The surface this binder covers combines the edge of a beta strand with a neighbouring patch of helices and loops. The target is enoyl-CoA hydratase from Faecalibacterium, possibly just one domain of it, and the binder is a 63-residue minibinder.

Target sequence: MEMSYPPKILHVGDFALFPKTVSASDVTLFAGVSGDMNPLYLNETYGQHSSYKMRLVPSMLIASMMGGAVNRLLRPSSCPVERRFSVRKPMQVGDTLTTRAEVREIDEEKGQVRVELTAYNAAGELVMQGESVEDVRMCRGGEER

Starting binder: PRVRTVDLDPADARDNSPLILALARGEDELREPGDEVIVRLGERPAAVRVTEEGRLEITIRFA

A model of the two together, with the target as the first chain:
Amino acid sequence: MEMSYPPKILHVGDFALFPKTVSASDVTLFAGVSGDMNPLYLNETYGQHSSYKMRLVPSMLIASMMGGAVNRLLRPSSCPVERRFSVRKPMQVGDTLTTRAEVREIDEEKGQVRVELTAYNAAGELVMQGESVEDVRMCRGGEER
Amino acid sequence: PRVRTVDLDPADARDNSPLILALARGEDELREPGDEVIVRLGERPAAVRVTEEGRLEITIRFA
Repeated sequence: MEMSYPPKILHVGDFALFPKTVSASDVTLFAGVSGDMNPLYLNETYGQHSSYKMRLVPSMLIASMMGGAVNRLLRPSSCPVERRFSVRKPMQVGDTLTTRAEVREIDEEKGQVRVELTAYNAAGELVMQGESVEDVRMCRGGEER
Repeated sequence: PRVRTVDLDPADARDNSPLILALARGEDELREPGDEVIVRLGERPAAVRVTEEGRLEITIRFA
């Protein structure tokens, strides 16, 4: 199948927003695929009695969801080169994560874009902060065949 | 502080999913500042660690 992509005309300051509610089902699915059955994520009562005082969303699930904002910004596709995240605040299951992805730097020679990532809960509190370096030329493993 | 390395078999990691999931498991082992779990897929390390300030940081290199 031939795929046609619109031209990527990116400017520093371009941004996208990606809201997603993190349901109990989402957390359970992530536990299933990861094998991490930590009761902090899976058991409401356990989480409420923990130091967090909540059923906790796994940090790696949050980081993975922030990739959705990168895809929304860099449609239809880009290849990650490096991503970094810093956890700023625990997040409760059932809350909505809104990720903002913003173009901070464009390296035209490398075909790479540096994207700033900031994610907020429904109360507007910063939950996670990060950065992604993305190859915006269509990535093809090895450029052959 | 404890630093642990997890080596993934390249045959089991044809995409980045096993890397992401191994980091998720490693996060649960971290207790105090300086603790780190390094996950390696070939020569491309990823890590989850607790900073001196007590923050959780995640770094993934894909290329």

All the structures and binding outcomes here come from computation, and none has been measured. Each variant makes one swap in the working design, meaning the best design so far, and is compared with it. Swaps always refer to the binder.

## Variant 1: p.Asp28Thr

This swap replaces an acid in the binder's first helix with a small, branched, neutral residue. The starting design cannot be placed reliably on the target, so Asp28 has no known partners.

The variant is predicted to engage the target less strongly than the working design. Its placement is also uncertain, leaving no contacts to explain the drop.

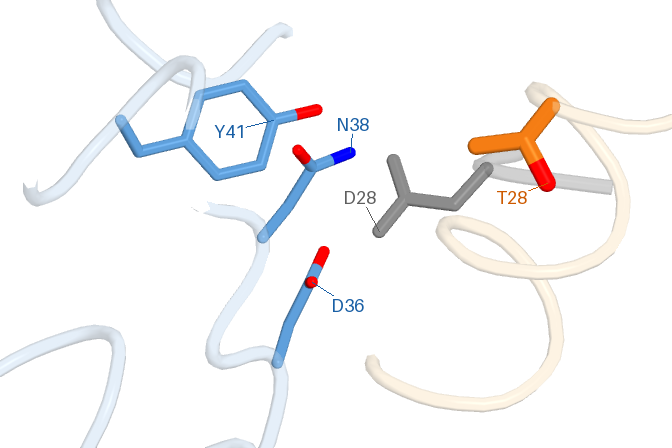
The p.Asp28Thr swap near target Asp36, Asn38 and Tyr41, with the old side chain gray, the new one orange and target residues blue. The close-ups each come from a single predicted structure, whose polar contacts are dashed; a bond that most other predictions lack is treated as absent in the text.

## Variant 2: p.Arg25Ser

In the same helix, a long, positive side chain becomes a short, polar one. Arg25 has no dependable contacts at this stage.

The modelled bond with the target is weaker than in the working design. Again no trustworthy pose emerges, so the cause is open, and Arg25 stays.

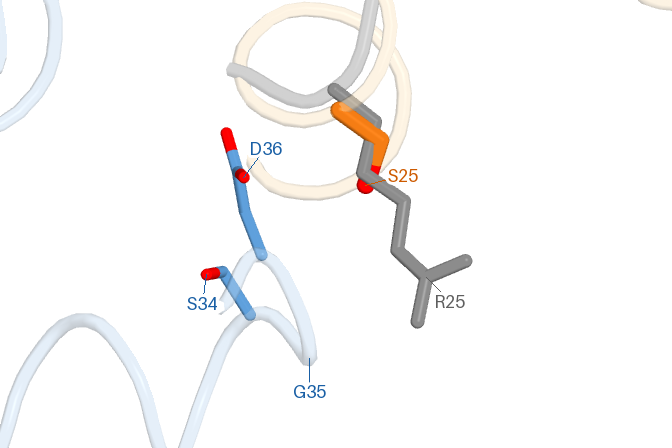
The p.Arg25Ser swap near target Ser34, Gly35 and Asp36.

## Variant 3: p.Glu57Ser

Glu57 lies in the binder's fourth strand, with no partner yet assigned. Serine shortens it and removes its charge.

Swapping in serine is expected to leave a weaker binder. The docking remains unresolved and offers no explanation.

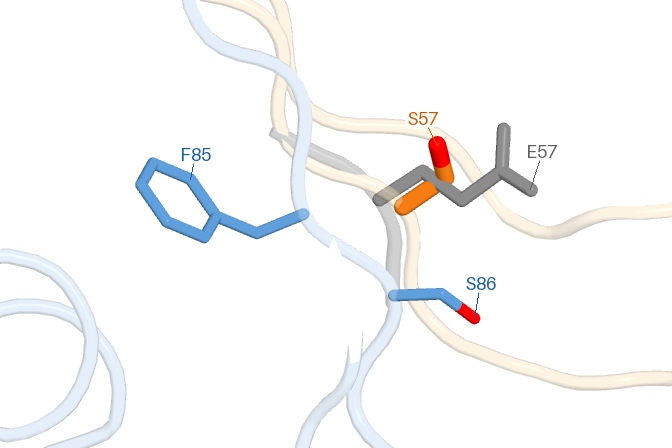
The p.Glu57Ser swap near target Phe85 and Ser86.

## Variant 4: p.Leu23Asp

Here an acid replaces a hydrophobic residue of the first helix, whose contacts are likewise undefined.

The predicted grip on the target loosens, and there is still no settled pose. Aspartate is a poorer helix former than leucine and costly to bury, though either explanation is a guess.

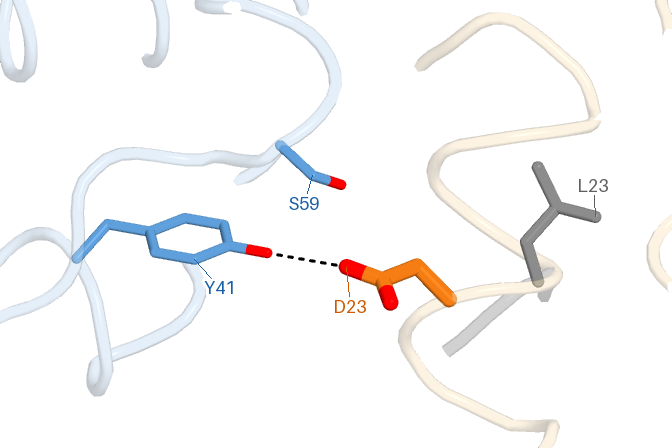
The p.Leu23Asp swap near target Tyr41 and Ser59, with the old binder laid onto the new pose.

## Variant 5: p.Glu27Ile

Glu27, a turn further along the helix and also without established contacts, becomes a branched hydrophobic residue.

The change is predicted to make the binder bind better, and this becomes the working design. A credible pose now appears, with Ile27 resting against target Met60. Methionine's flexible, nonpolar side chain probably suits isoleucine better than a carboxylate, which would have to shed water to sit there.

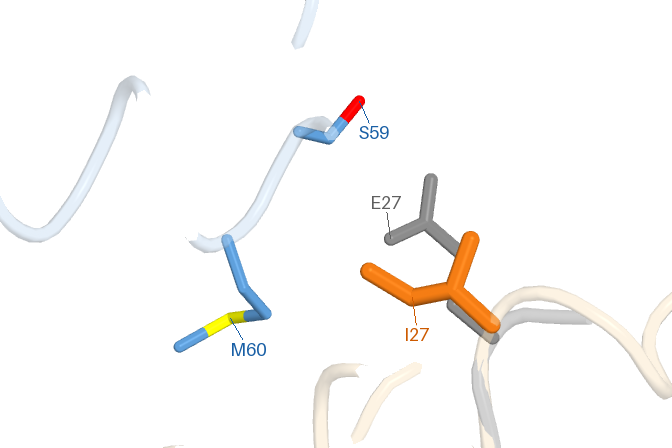
The p.Glu27Ile swap near target Ser59 and Met60.

## Variant 6: p.Phe62Leu

Phe62, at the end of the fourth strand, lies against target Pro80, Val81, Glu82 and Arg83, and makes a backbone hydrogen bond with Val81. Leucine is also hydrophobic, but smaller.

After the swap, the binder is computed to hold on far more loosely than the working design, and the pose becomes unreliable. The broad, flat ring likely covers this stretch in a way leucine cannot. Phe62 stays.

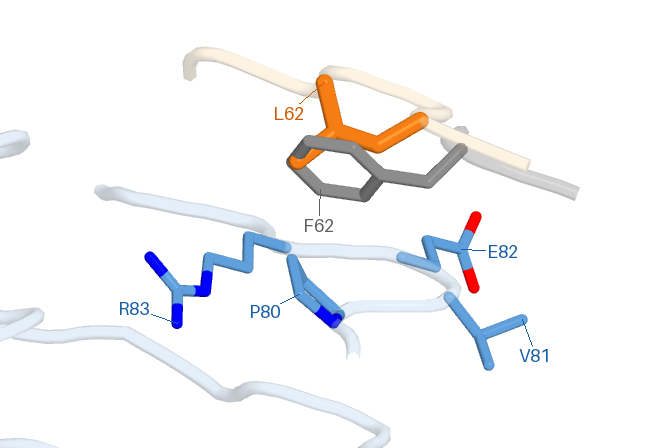
The p.Phe62Leu swap near target Pro80, Val81, Glu82 and Arg83.

## Variant 7: p.Leu56Ile

Near the other end of that strand, Leu56 touches target Val87 and hydrogen-bonds to it backbone to backbone. Isoleucine has the same size with different branching.

This variant is predicted to engage the target about as strongly as the working design, which keeps Leu56. Ile56 preserves both interactions, suggesting either shape fits. Elsewhere, binder Leu21 picks up target Asp36, while binder Asp28 loses its hydrogen bond to target Tyr41.

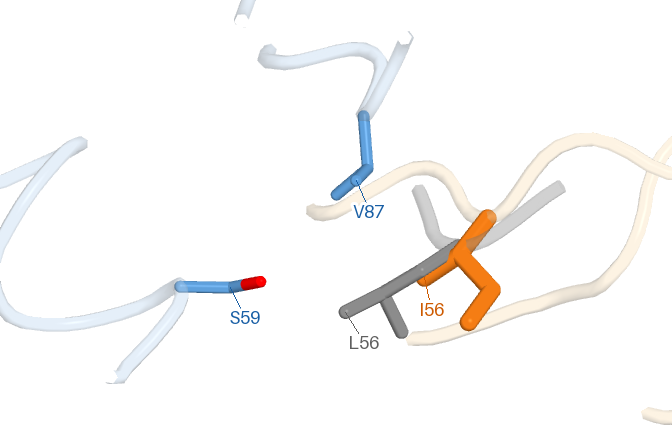
The p.Leu56Ile swap near target Ser59 and Val87.

## Variant 8: p.Phe62Pro

Proline replaces the residue that spans target Pro80 to Arg83 and pairs with the Val81 backbone.

The computed bond with the target is far weaker than in the working design, and no dependable pose remains. Proline lacks both the aromatic ring and a backbone NH, so it may disrupt strand pairing on top of the packing that leucine already failed to supply.

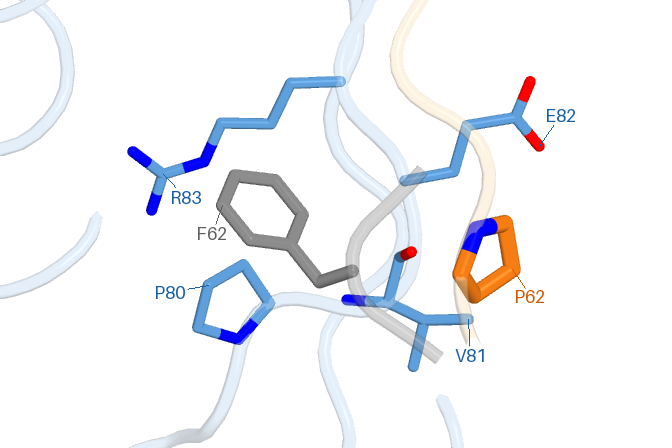
The p.Phe62Pro swap near target Pro80, Val81, Glu82 and Arg83, with the variant laid onto the earlier design's pose.

## Variant 9: p.Leu21Ala

Leu21, in the first helix, contacts target Phe30, Val33 and Ser34. Alanine trims it to a methyl group.

Swapping in alanine is predicted to give a much stronger binder, and the working design takes it on. Ala21 touches only Ser34, while binder Arg25 gains contact with target Asp36. Leucine may have been propping the helices apart, with alanine letting them settle together. Touching more residues does not necessarily mean fitting better.

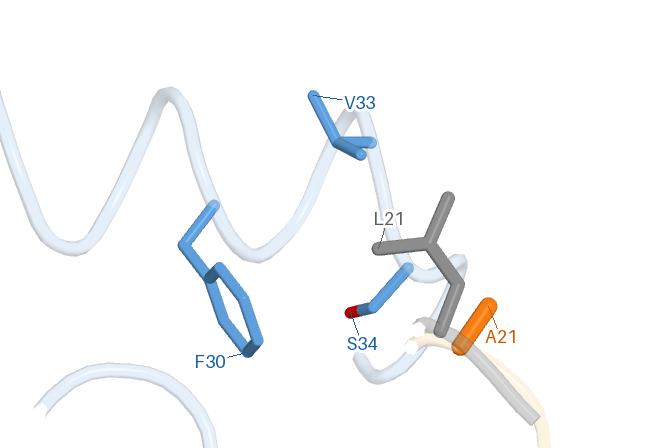
The p.Leu21Ala swap near target Phe30, Val33 and Ser34.

## Variant 10: p.Ile60Val

Binder Ile60 sits in the fourth strand and forms a backbone hydrogen bond with target Arg83. Valine is one carbon smaller.

The modelled grip loosens, so Ile60 stays. Val60 keeps the hydrogen bond, and the contacts don't account for the loss. The extra carbon may help the binder's own packing.

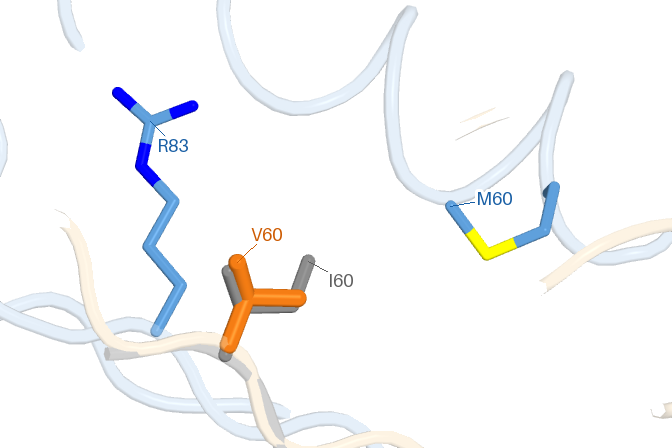
The p.Ile60Val swap near target Met60 and Arg83.

## Variant 11: p.Asp28Glu

Asp28 now hydrogen-bonds to target Asn38 and Tyr41, leans on Asn38, and sits close to the similarly negative Asp36. Glutamate keeps the charge and extends the reach.

The swap is predicted to make binding worse and is dropped. Glu28 keeps the hydrogen bonds but presses against Asp36 and Tyr41, and binder Arg25 loses its contact with Asp36. The longer acid probably crowds the target's acid and displaces the arginine.

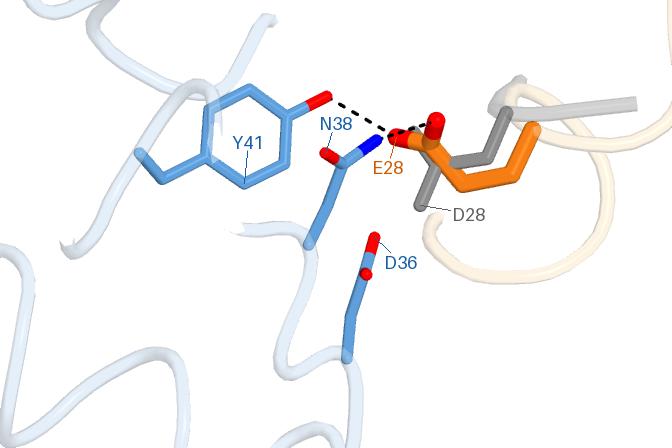
The p.Asp28Glu swap near target Asp36, Asn38 and Tyr41.

## Variant 12: p.Ala63Pro

The binder's C-terminal residue, just beyond the strand, only grazes target Val81. Proline restricts the backbone there.

With this change the binder is expected to hold on more tightly than the working design, so Pro63 is carried forward. It makes no lasting target contact itself, but binder Arg44 and Arg61 both gain salt bridges to target Glu82. The benefit looks indirect, perhaps from a stiffer chain end positioning the arginines.

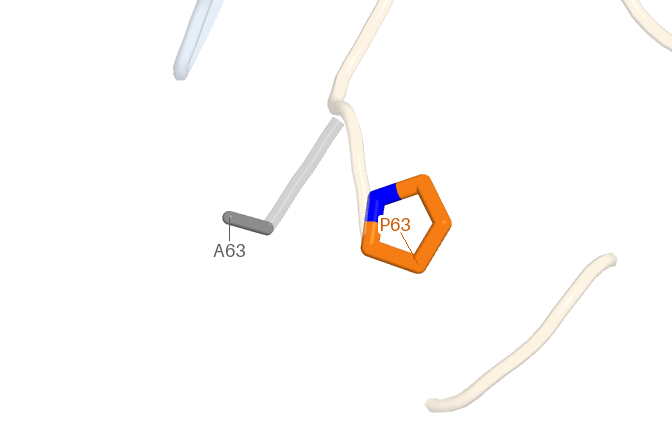
The p.Ala63Pro swap, with no target residue close enough to be drawn.

## Variant 13: p.Arg55Asp

Arg55, in the fourth strand, lies against target Arg88, bringing positive charges together. Aspartate reverses the binder's charge there.

The variant is predicted to engage the target less strongly than the working design, and Arg55 stays. Asp55 finds no consistent partner and is probably too short to form a salt bridge with Arg88. Arginines can stack despite their like charge, and aspartate is also a poor strand former.

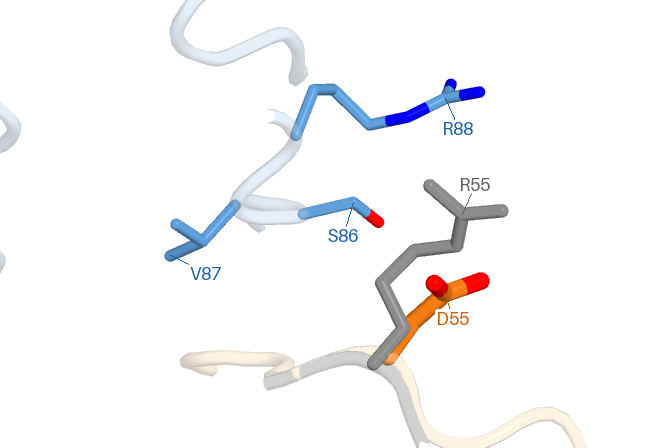
The p.Arg55Asp swap near target Ser86, Val87 and Arg88.

## Variant 14: p.Ile27Phe

Ile27, which rests on target Met60, becomes a larger, aromatic residue.

The modelled bond is far weaker than in the working design. Phe27 contacts target Ser59 and Val87 instead of Met60. Binder Arg25 loses its packing with target Asp36, Asp28 its packing with Asn38, and Arg44 its salt bridge with Glu82. The ring seems too bulky for the site and likely shifts the binder.

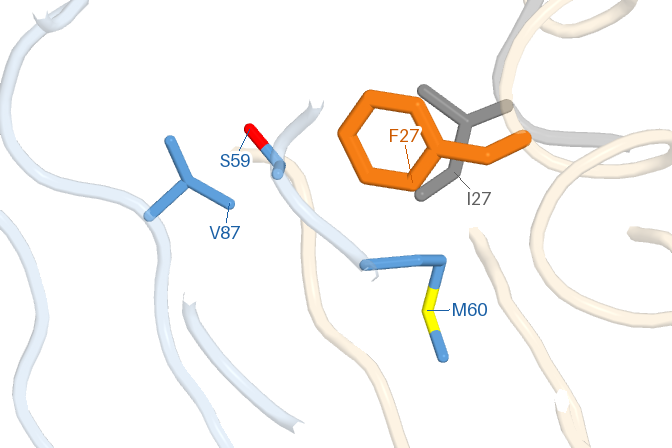
The p.Ile27Phe swap near target Ser59, Met60 and Val87.

## Variant 15: p.Phe62Ile

Isoleucine, hydrophobic and well suited to strands, replaces the ring lying along target Pro80 to Arg83 beside the Val81 backbone pairing.

Swapping it in is predicted to leave a much weaker binder, with no reliable placement. Since leucine and proline fare similarly, the likeliest common cause is the missing aromatic surface.

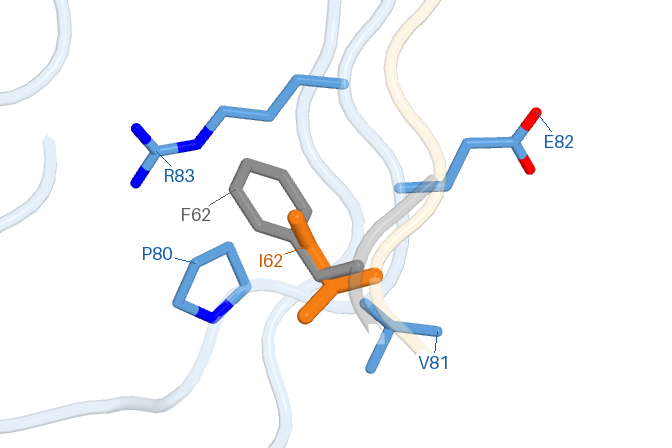
The p.Phe62Ile swap near target Pro80, Val81, Glu82 and Arg83.

## Variant 16: p.Ile27Val

Valine keeps the branching of Ile27, the partner of target Met60, but has one carbon fewer.

The computed grip loosens sharply, so Ile27 stays. Val27 still reaches Met60, yet binder Ile20 loses Met60, Ala24 loses target Phe30, and Arg25 loses its hydrogen bond to the target's Ser34 backbone. Taken with glutamate and phenylalanine, this suggests that seating the helix takes a nonpolar side chain of closely matched size.

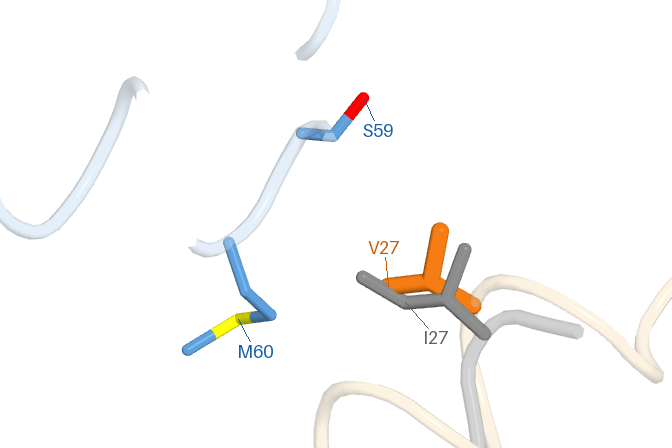
The p.Ile27Val swap near target Ser59 and Met60.

## Variant 17: p.Asp28Ser

Asp28 both touches and hydrogen-bonds to target Asn38 and Tyr41, with Asp36 nearby. Serine is smaller and uncharged.

The swap makes essentially no difference to predicted binding, and Asp28 is retained. Ser28 hydrogen-bonds to Asp36 and Asn38, and binder Arg25 gains contact with target Gly35. Relief from charge repulsion may offset losing Tyr41. A short, polar residue without threonine's branching seems to fit, though threonine was tried only before a pose was established.

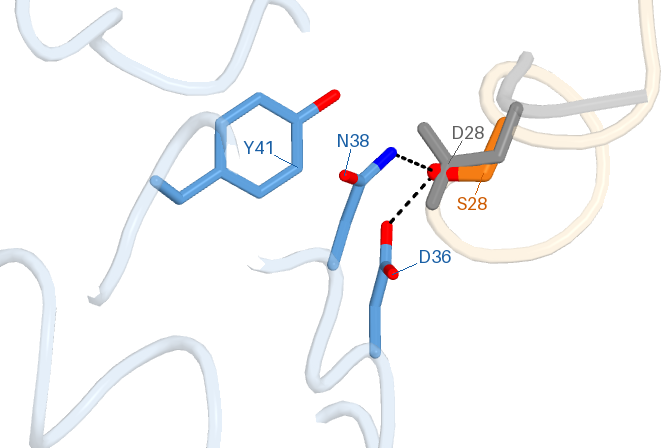
The p.Asp28Ser swap near target Asp36, Asn38 and Tyr41.

## What the target wants

The best design is variant 12, which combines p.Glu27Ile, p.Leu21Ala and p.Ala63Pro. It has a confidently modelled interface and is predicted to bind far better than the start.

Final binder: PRVRTVDLDPADARDNSPLIAALARGIDELREPGDEVIVRLGERPAAVRVTEEGRLEITIRFP

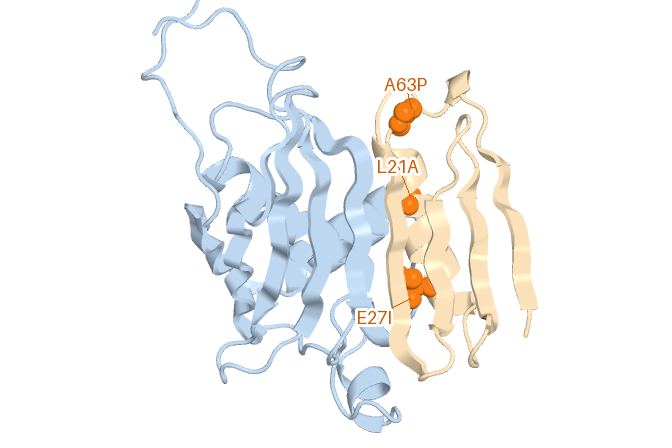
The final complex, with the target pale blue, the binder pale orange and the side chains that differ from the start as orange spheres.

The predictions favor a binder that pairs a strand with the target's edge. Binder Leu56, Ile58, Ile60 and Phe62 make backbone hydrogen bonds to target Val87, Phe85, Arg83 and Val81, respectively. Position 62 wants phenylalanine over leucine, isoleucine or proline. Position 56 accepts leucine or isoleucine, while 60 prefers isoleucine to valine. Arg44 and Arg61 complement target Glu82, apparently helped by Pro63, and arginine beats aspartate at 55 despite facing target Arg88.

They also favor a closely fitted helix beside that strand. Binder Ile20, Leu23, Ala24 and Ile27 surround target Met60, with Ile20 and Ala24 also meeting Phe30. Position 27 wants isoleucine, and 21 does best with a small side chain against target Ser34. At the polar rim, binder Arg25 reaches target Ser34 and Asp36, and position 28 takes aspartate or serine next to target Asn38.

On these predictions, avoid losing the ring at 62, resizing or charging 27, putting bulk at 21, and extending an acid from 28 toward target Asp36.